Designing a nanobody against Ferredoxin III

A leucine follows directly on a run of acidic residues in Ferredoxin III from Pseudomonadota, placing a greasy side chain beside negative charge. Our binder, a nanobody, addresses this patch and the strands and loops around it.

The target sequence is: MQTQTRDGRAWTPDYLLAIDARVCIGCGRCYKVCGRGVMTLMGVTDEDELVDPDEDDIERKVMALVDAGACIGCGACARVCPTNCQRHGAA

The starting binder is: QVQLVESGGGLVQAGGSLRLSCAASGIEIRYIYMAWYRQDPGKQRALVARINILGATKYDDSVKGRFTISRDNAKNTVHLQMNSLKPEDTAVYYCNAGYDYGPESYWGQGTQVTVSS

This is the structural model for those sequences.
Amino acid sequence: MQTQTRDGRAWTPDYLLAIDARVCIGCGRCYKVCGRGVMTLMGVTDEDELVDPDEDDIERKVMALVDAGACIGCGACARVCPTNCQRHGAA
Amino acid sequence: QVQLVESGGGLVQAGGSLRLSCAASGIEIRYIYMAWYRQDPGKQRALVARINILGATKYDDSVKGRFTISRDNAKNTVHLQMNSLKPEDTAVYYCNAGYDYGPESYWGQGTQVTVSS
């Protein structure tokens, strides 16, 4: 799939395909820059269950994909991510 | 695009074992949940087993201790090891995958499991 800049230059979306929960630090930067509901913050229990991040007894937080279809492929989340936890590519 | 293909079903006597496999293409399974559902004639699909992106598992109470879901990320395949099979385990089993809390999910075409007395 291709799209164009406002002046017609070809531009190929680079969609967020995956977040590696083992590498993600749960900082939330990708969520703030995206704004489209593609990913959300989750809590991780000591039994590796994904729960609401406001639950008690959370060991850590991670970002998780929840609506990949909302992604427009702008790449902003990759530019702000402090780790190499994200994979991007064609739809 | 994304495809899930089940295999390993068949006819087995009660007390026997089967190993179902679900090969995925077009997506890396280590980044998505994987699950097995069953469908009885005229009923909705029901969850049998699920493994999340971190490896945590959940099972229907009727299969706990007998079935084990596992994934092989290198082969991009999820398995359901079915032990101590009972006639009531007879159903079509479907592989399911998707993003945790996301609206999108993918389904295989199903594999028949038949357990005879």

Numbering runs sequentially along each chain, not by an antibody scheme. All structures and binding changes here are computed predictions, not observations. Each trial mutates the template, meaning the best design so far, and is compared with it.

Trial 1 is N52L/Y101L/P103H. In the binder's CDR2, N52 hydrogen-bonds to the backbone of target D48. In CDR3, Y101 rests on target M42 and hydrogen-bonds to the L50 backbone, while P103 touches target D67. Per the model, binding falls sharply. No reliable pose emerges. Leucine side chains cannot make either hydrogen bond, which may contribute.

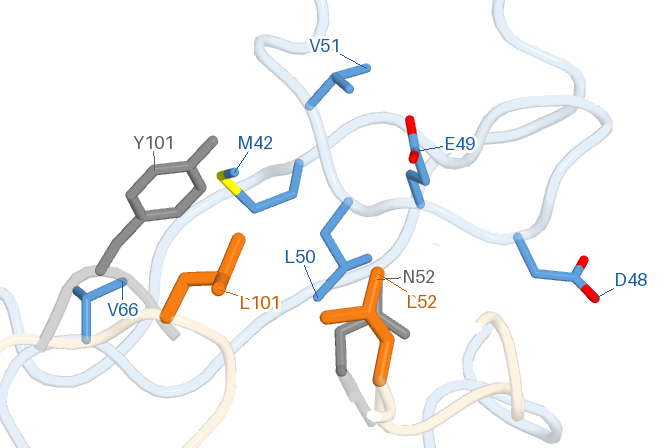
Binder Y101L and N52L near target M42, D48 and L50, with old side chains gray, new ones orange and target residues blue. Throughout, dashed lines are the polar contacts of just the one model drawn; a bond that most other predictions lack is treated as absent in the text.

Trial 2 is Y31F/A56T/P103E. Y31, in CDR1, lies against target A18, I19 and D20, A56 against D48 and E49, and P103 against D67. The mutant looks like a large step backward in predicted binding. Its placement is uncertain. Glutamate might be repelled by target D67, but the three effects cannot be separated.

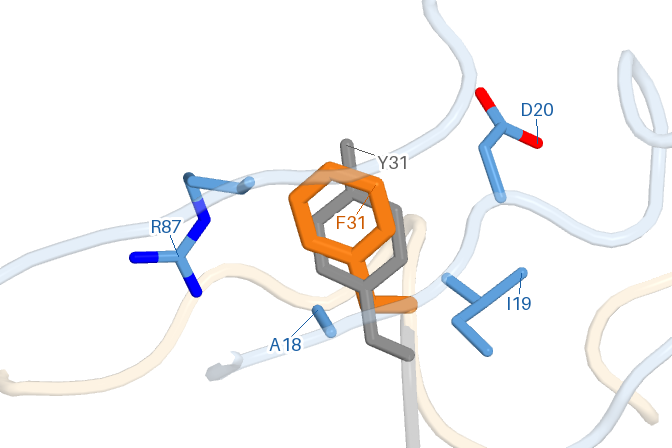
Binder Y31F beside target A18, I19, D20 and R87.

Trial 3 is A56S/T57I/Y101V. A56 touches target D48 and E49, T57 has no stable partner, and Y101 meets target M42 and the L50 backbone. Affinity is estimated to be higher, and this variant becomes the template. S56 hydrogen-bonds to the target E47 backbone, V101 contacts M42 and V66, and I57 remains free. Binder I53 and L54 also engage target R22. A small hydroxyl plausibly suits the acidic stretch, though no mutation can claim the gain alone.

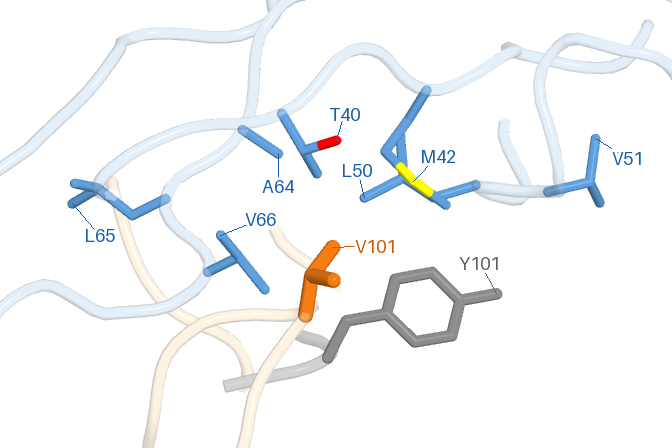
Binder Y101V among target M42, L50 and V66.

Trial 4 is V101L, changing the valine that sits against target M42 and V66. The prediction flags it as probably looser than the template. Leucine keeps M42 but loses V66, and the binder's I53 and L54 let go of target R22. Its different shape may shift how the whole binder sits.

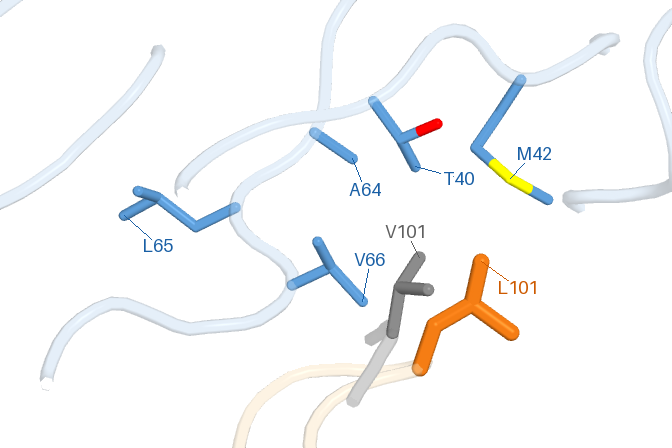
Binder V101L near target M42 and V66.

Trial 5 is L54D/S56T/Y99L. L54 nestles among target A21, R22, V44 and D48, S56 bonds to the E47 backbone, and Y99 touches L65 and bonds to the L17 backbone. Modelled binding moves steeply downward. No pose is dependable. One suspect is aspartate 54, which brings charge to a partly greasy spot beside target D48.

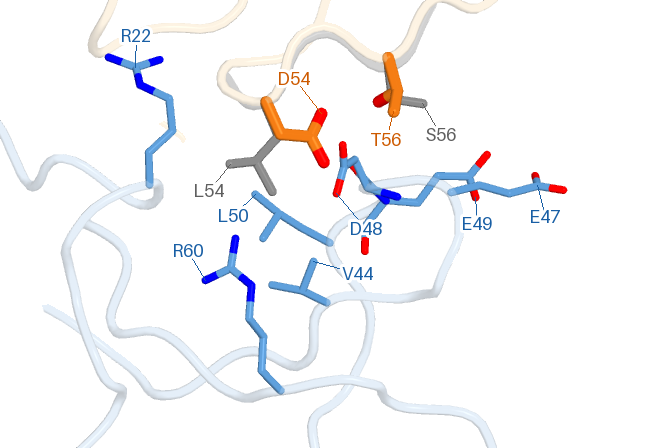
Binder L54D and S56T laid onto the earlier design's pose, near target R22, V44, E47 and D48.

Trial 6 is Y31F/I57T/V101Y. Y31 now contacts target A18, D20 and R87, I57 has no lasting contact, and V101 touches M42 and V66. In the prediction, this looks like a step backward. F31 trades target R87 for I19, Y101 regains the L50 backbone bond but lacks V66, and binder I53 and L54 release R22. Undoing two earlier mutations may explain the decline as readily as losing the hydroxyl at 31.

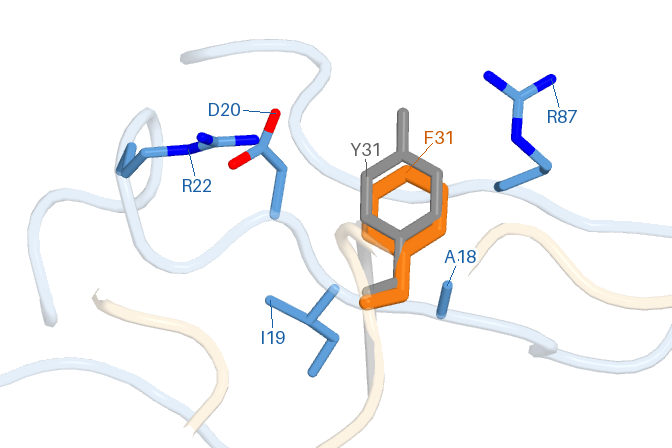
Binder Y31F with target A18, I19, D20 and R87.

Trial 7 is Y99K, replacing the ring that touches target L65 and bonds to the L17 backbone. Estimated affinity is close to that of the template, which stays. Lysine finds no stable partner. Binder V101 gains target A64, while the I53 and L54 contacts with R22 and the S56 bond to E47 disappear. Tyrosine seems dispensable here, and the contacts do not explain why these losses cost so little.

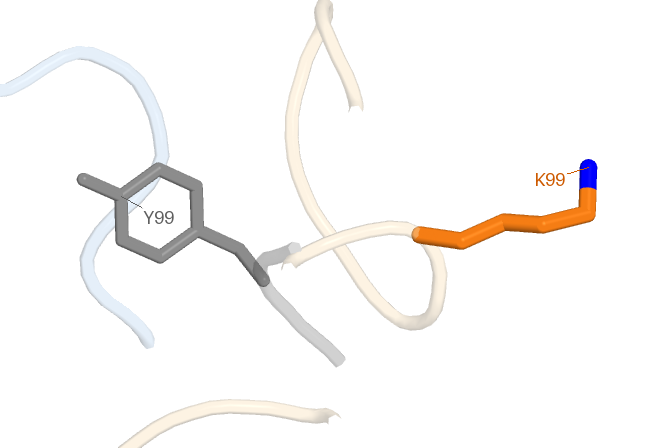
Binder Y99K, with the old binder laid onto the new pose and no target residue close enough to draw.

Trial 8 is Y99H, at the same tyrosine beside target L17 and L65. The model marks it as probably tighter, and it becomes the template. Histidine keeps L65, but the bond to L17 goes, as does the bond from binder I53 to target R22. A smaller ring may sit more comfortably on L65, though the contacts offer no clear explanation.

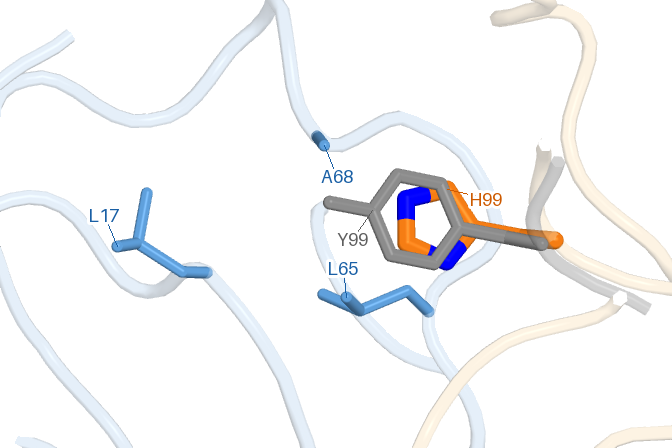
Binder Y99H near target L17, L65 and A68.

Trial 9 is G55D/D100E/V101K. G55 has no regular partner, D100 touches target L50, and V101 touches M42 and V66. Per the model, binding moves upward, so all three mutations enter the template. E100 spans target M42 and L50, K101 keeps M42, and D55 stays free. Binder H99 gains V66 and P103 gains D67, while Y31 loses R87 and L54 loses L50. Longer side chains may lay their carbon stems on hydrophobic surface while leaving their charges in water, but the credit is shared.

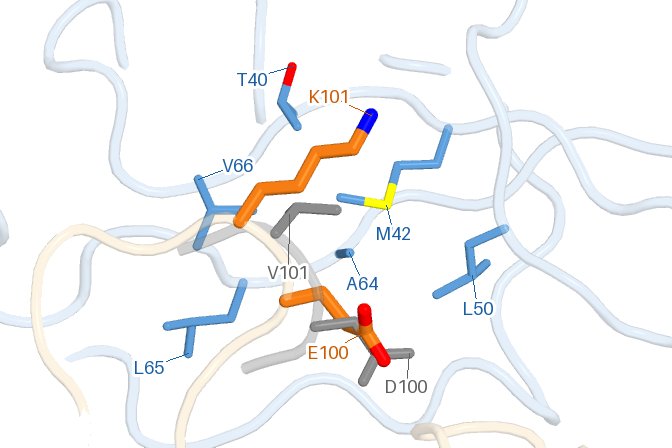
Binder V101K and D100E near target M42, L50 and V66.

Trial 10 is L54F/K58R/P103S. L54 contacts target A21, R22, V44 and D48, K58 leans on E49, and P103 on D67. The computed result looks like a setback. F54 adds target L50, R58 forms a salt bridge with E49, and S103 only grazes V66. Binder R50, however, loses its own bridge to E49, and S56 its bond to E47. The arginines may compete, so a new bridge need not be a net gain.

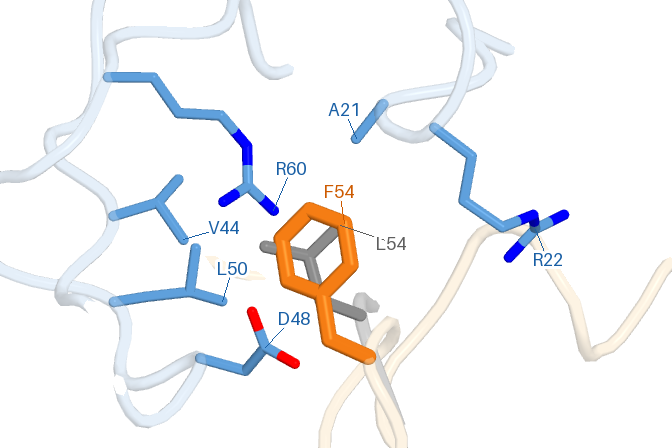
Binder L54F among target A21, R22, V44, D48 and L50.

Trial 11 is R30G/R50E/I53V. Binder R30 pairs with target D20, though it lies near the like-charged R22. Binder R50 pairs with E49, and I53 rests on target A21 and L50. Affinity is estimated to be lower than the template's. G30 and E50 make no lasting contacts, and V53 only brushes the target. Binder K58 takes over a bridge to E49, apparently too little to offset the lost charge pairs and thinner packing.

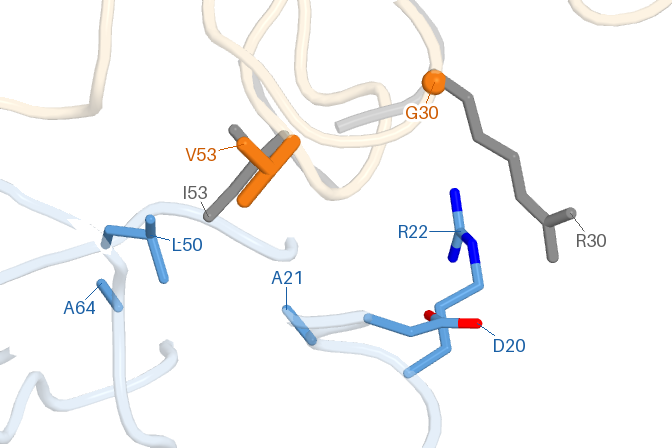
Binder I53V and R30G near target D20, A21, R22 and L50.

Trial 12 is N52G/L54I/E100D. N52 bonds to the target D48 backbone, L54 fills its spot by A21 and V44, and E100 covers M42 and L50. The prediction flags this as probably much looser. The binder has no convincing placement. Losing the amide, reshaping the leucine and shortening the acid could each contribute.

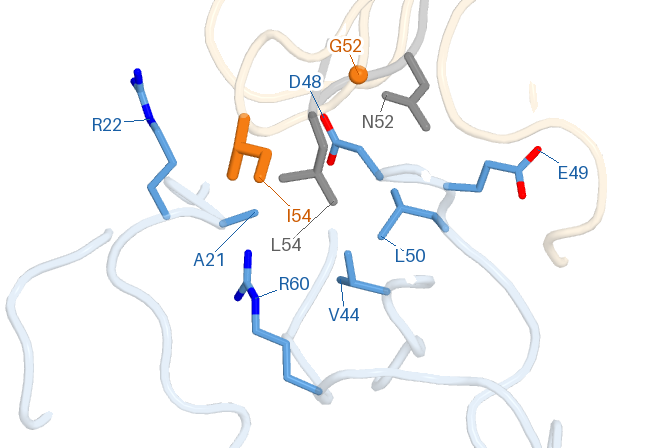
Binder L54I and N52G near target A21, V44 and D48.

Trial 13 is I53Y, at the isoleucine lying on target A21 and L50. Modelled binding drops heavily. Tyrosine touches the same residues, and binder L54 even gains L50, so the contacts do not account for the drop. The ring may simply be too bulky here.

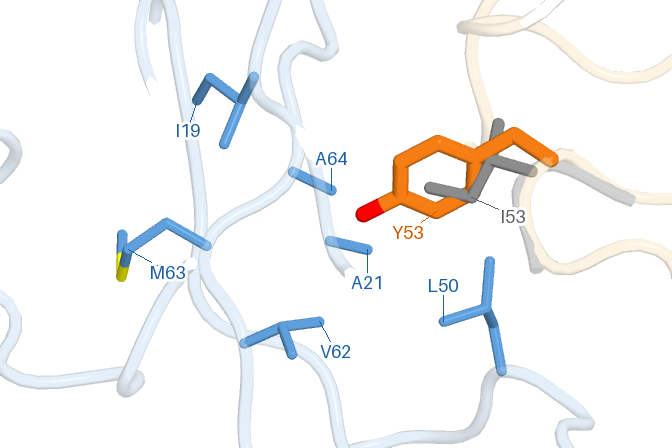
Binder I53Y beside target A21 and L50.

Trial 14 is R50Y/N52L/L54Y. Binder R50 bridges to target E49, N52 bonds to the D48 backbone, and L54 sits against A21, R22, V44 and D48. As predicted binding goes, this looks like a major step backward. The model cannot settle on a pose. Two polar links are given up while a large ring enters CDR2, and any of these changes could matter.

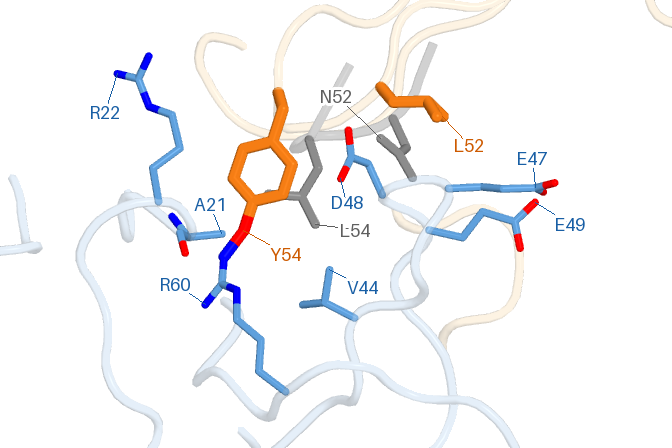
Binder L54Y and N52L near target R22, V44, D48 and E49.

Trial 15 is N52V/H99I/E104Q. N52 holds the target D48 backbone, H99 touches L65 and V66, and E104 has no fixed partner. Estimated affinity is far below the template's. No trustworthy pose results. The loss of the asparagine is again a suspect, though it is not isolated.

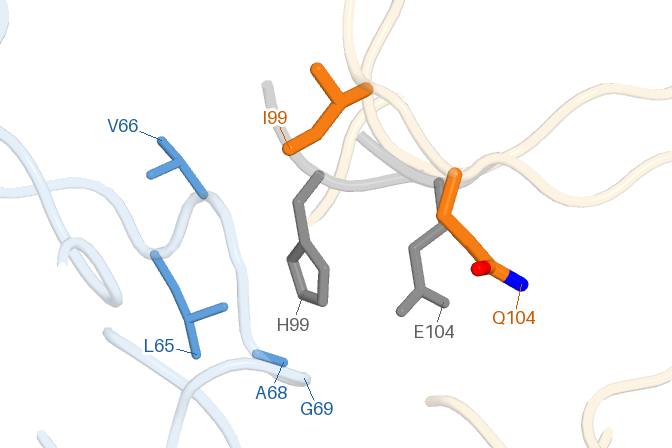
Binder H99I and E104Q laid onto the earlier design's pose, near target L65 and V66.

Trial 16 is N52Y, changing only the residue bonded to the target D48 backbone. The model marks it as probably much looser. It yields no reliable pose. Every replacement tried here, small or large, accompanies a steep decline, suggesting that the short amide is what fits this backbone.

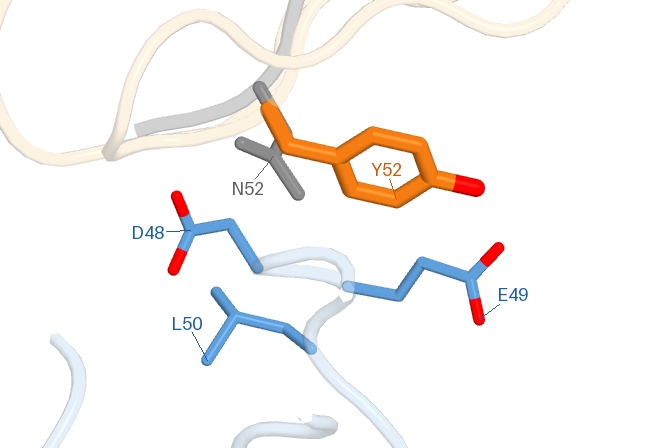
Binder N52Y beside target D48, E49 and L50.

Trial 17 is L54A, trimming the side chain among target A21, R22, V44 and D48. Per the model, binding moves far downward. The pose becomes uncertain. Alanine probably leaves this spot unfilled, and since designs with aspartate, isoleucine or aromatic rings here also fare worse, leucine's shape may matter along with its greasiness.

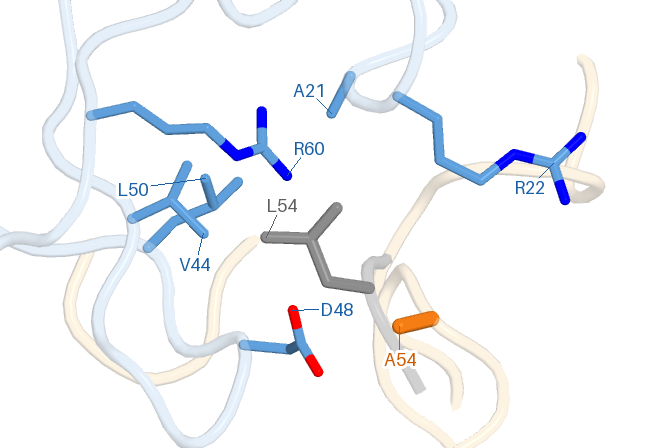
Binder L54A among target A21, R22, V44 and D48.

The best design is that of trial 9, carrying G55D/A56S/T57I/Y99H/D100E/Y101K. It is predicted to bind far better than the start, with moderate confidence in the interface.

Its sequence is: QVQLVESGGGLVQAGGSLRLSCAASGIEIRYIYMAWYRQDPGKQRALVARINILDSIKYDDSVKGRFTISRDNAKNTVHLQMNSLKPEDTAVYYCNAGHEKGPESYWGQGTQVTVSS

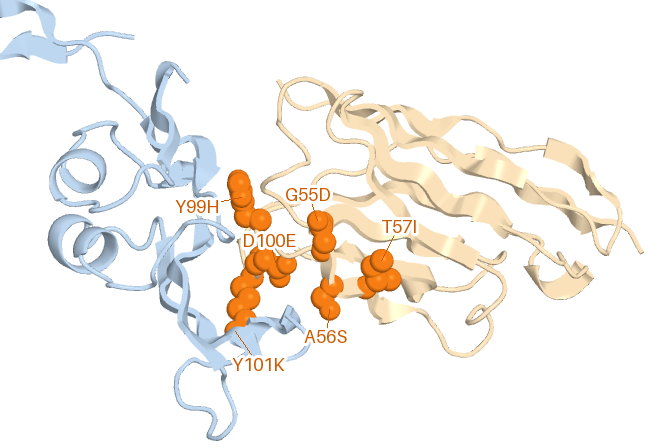
The final complex, with the target pale blue, the binder pale orange and side chains that differ from the start as orange spheres.

For this target, the predictions favor an interface centered on CDR2: asparagine at binder position 52 for the target D48 backbone, isoleucine at 53 against A21 and L50, and leucine at 54 among A21, R22, V44 and D48. In CDR3, they favor histidine at 99 beside target L65 and V66.

With less certainty, because these were changed in groups, they favor serine at binder 56 near target E47 and E49, arginines at 30 and 50 facing D20 and E49, and glutamate and lysine at 100 and 101 over M42. Binder Y31 and P103 are best retained on similar evidence. The clearest things to avoid are replacing N52, placing a bulky ring at 53, shrinking L54, and assuming that an added contact means tighter predicted binding.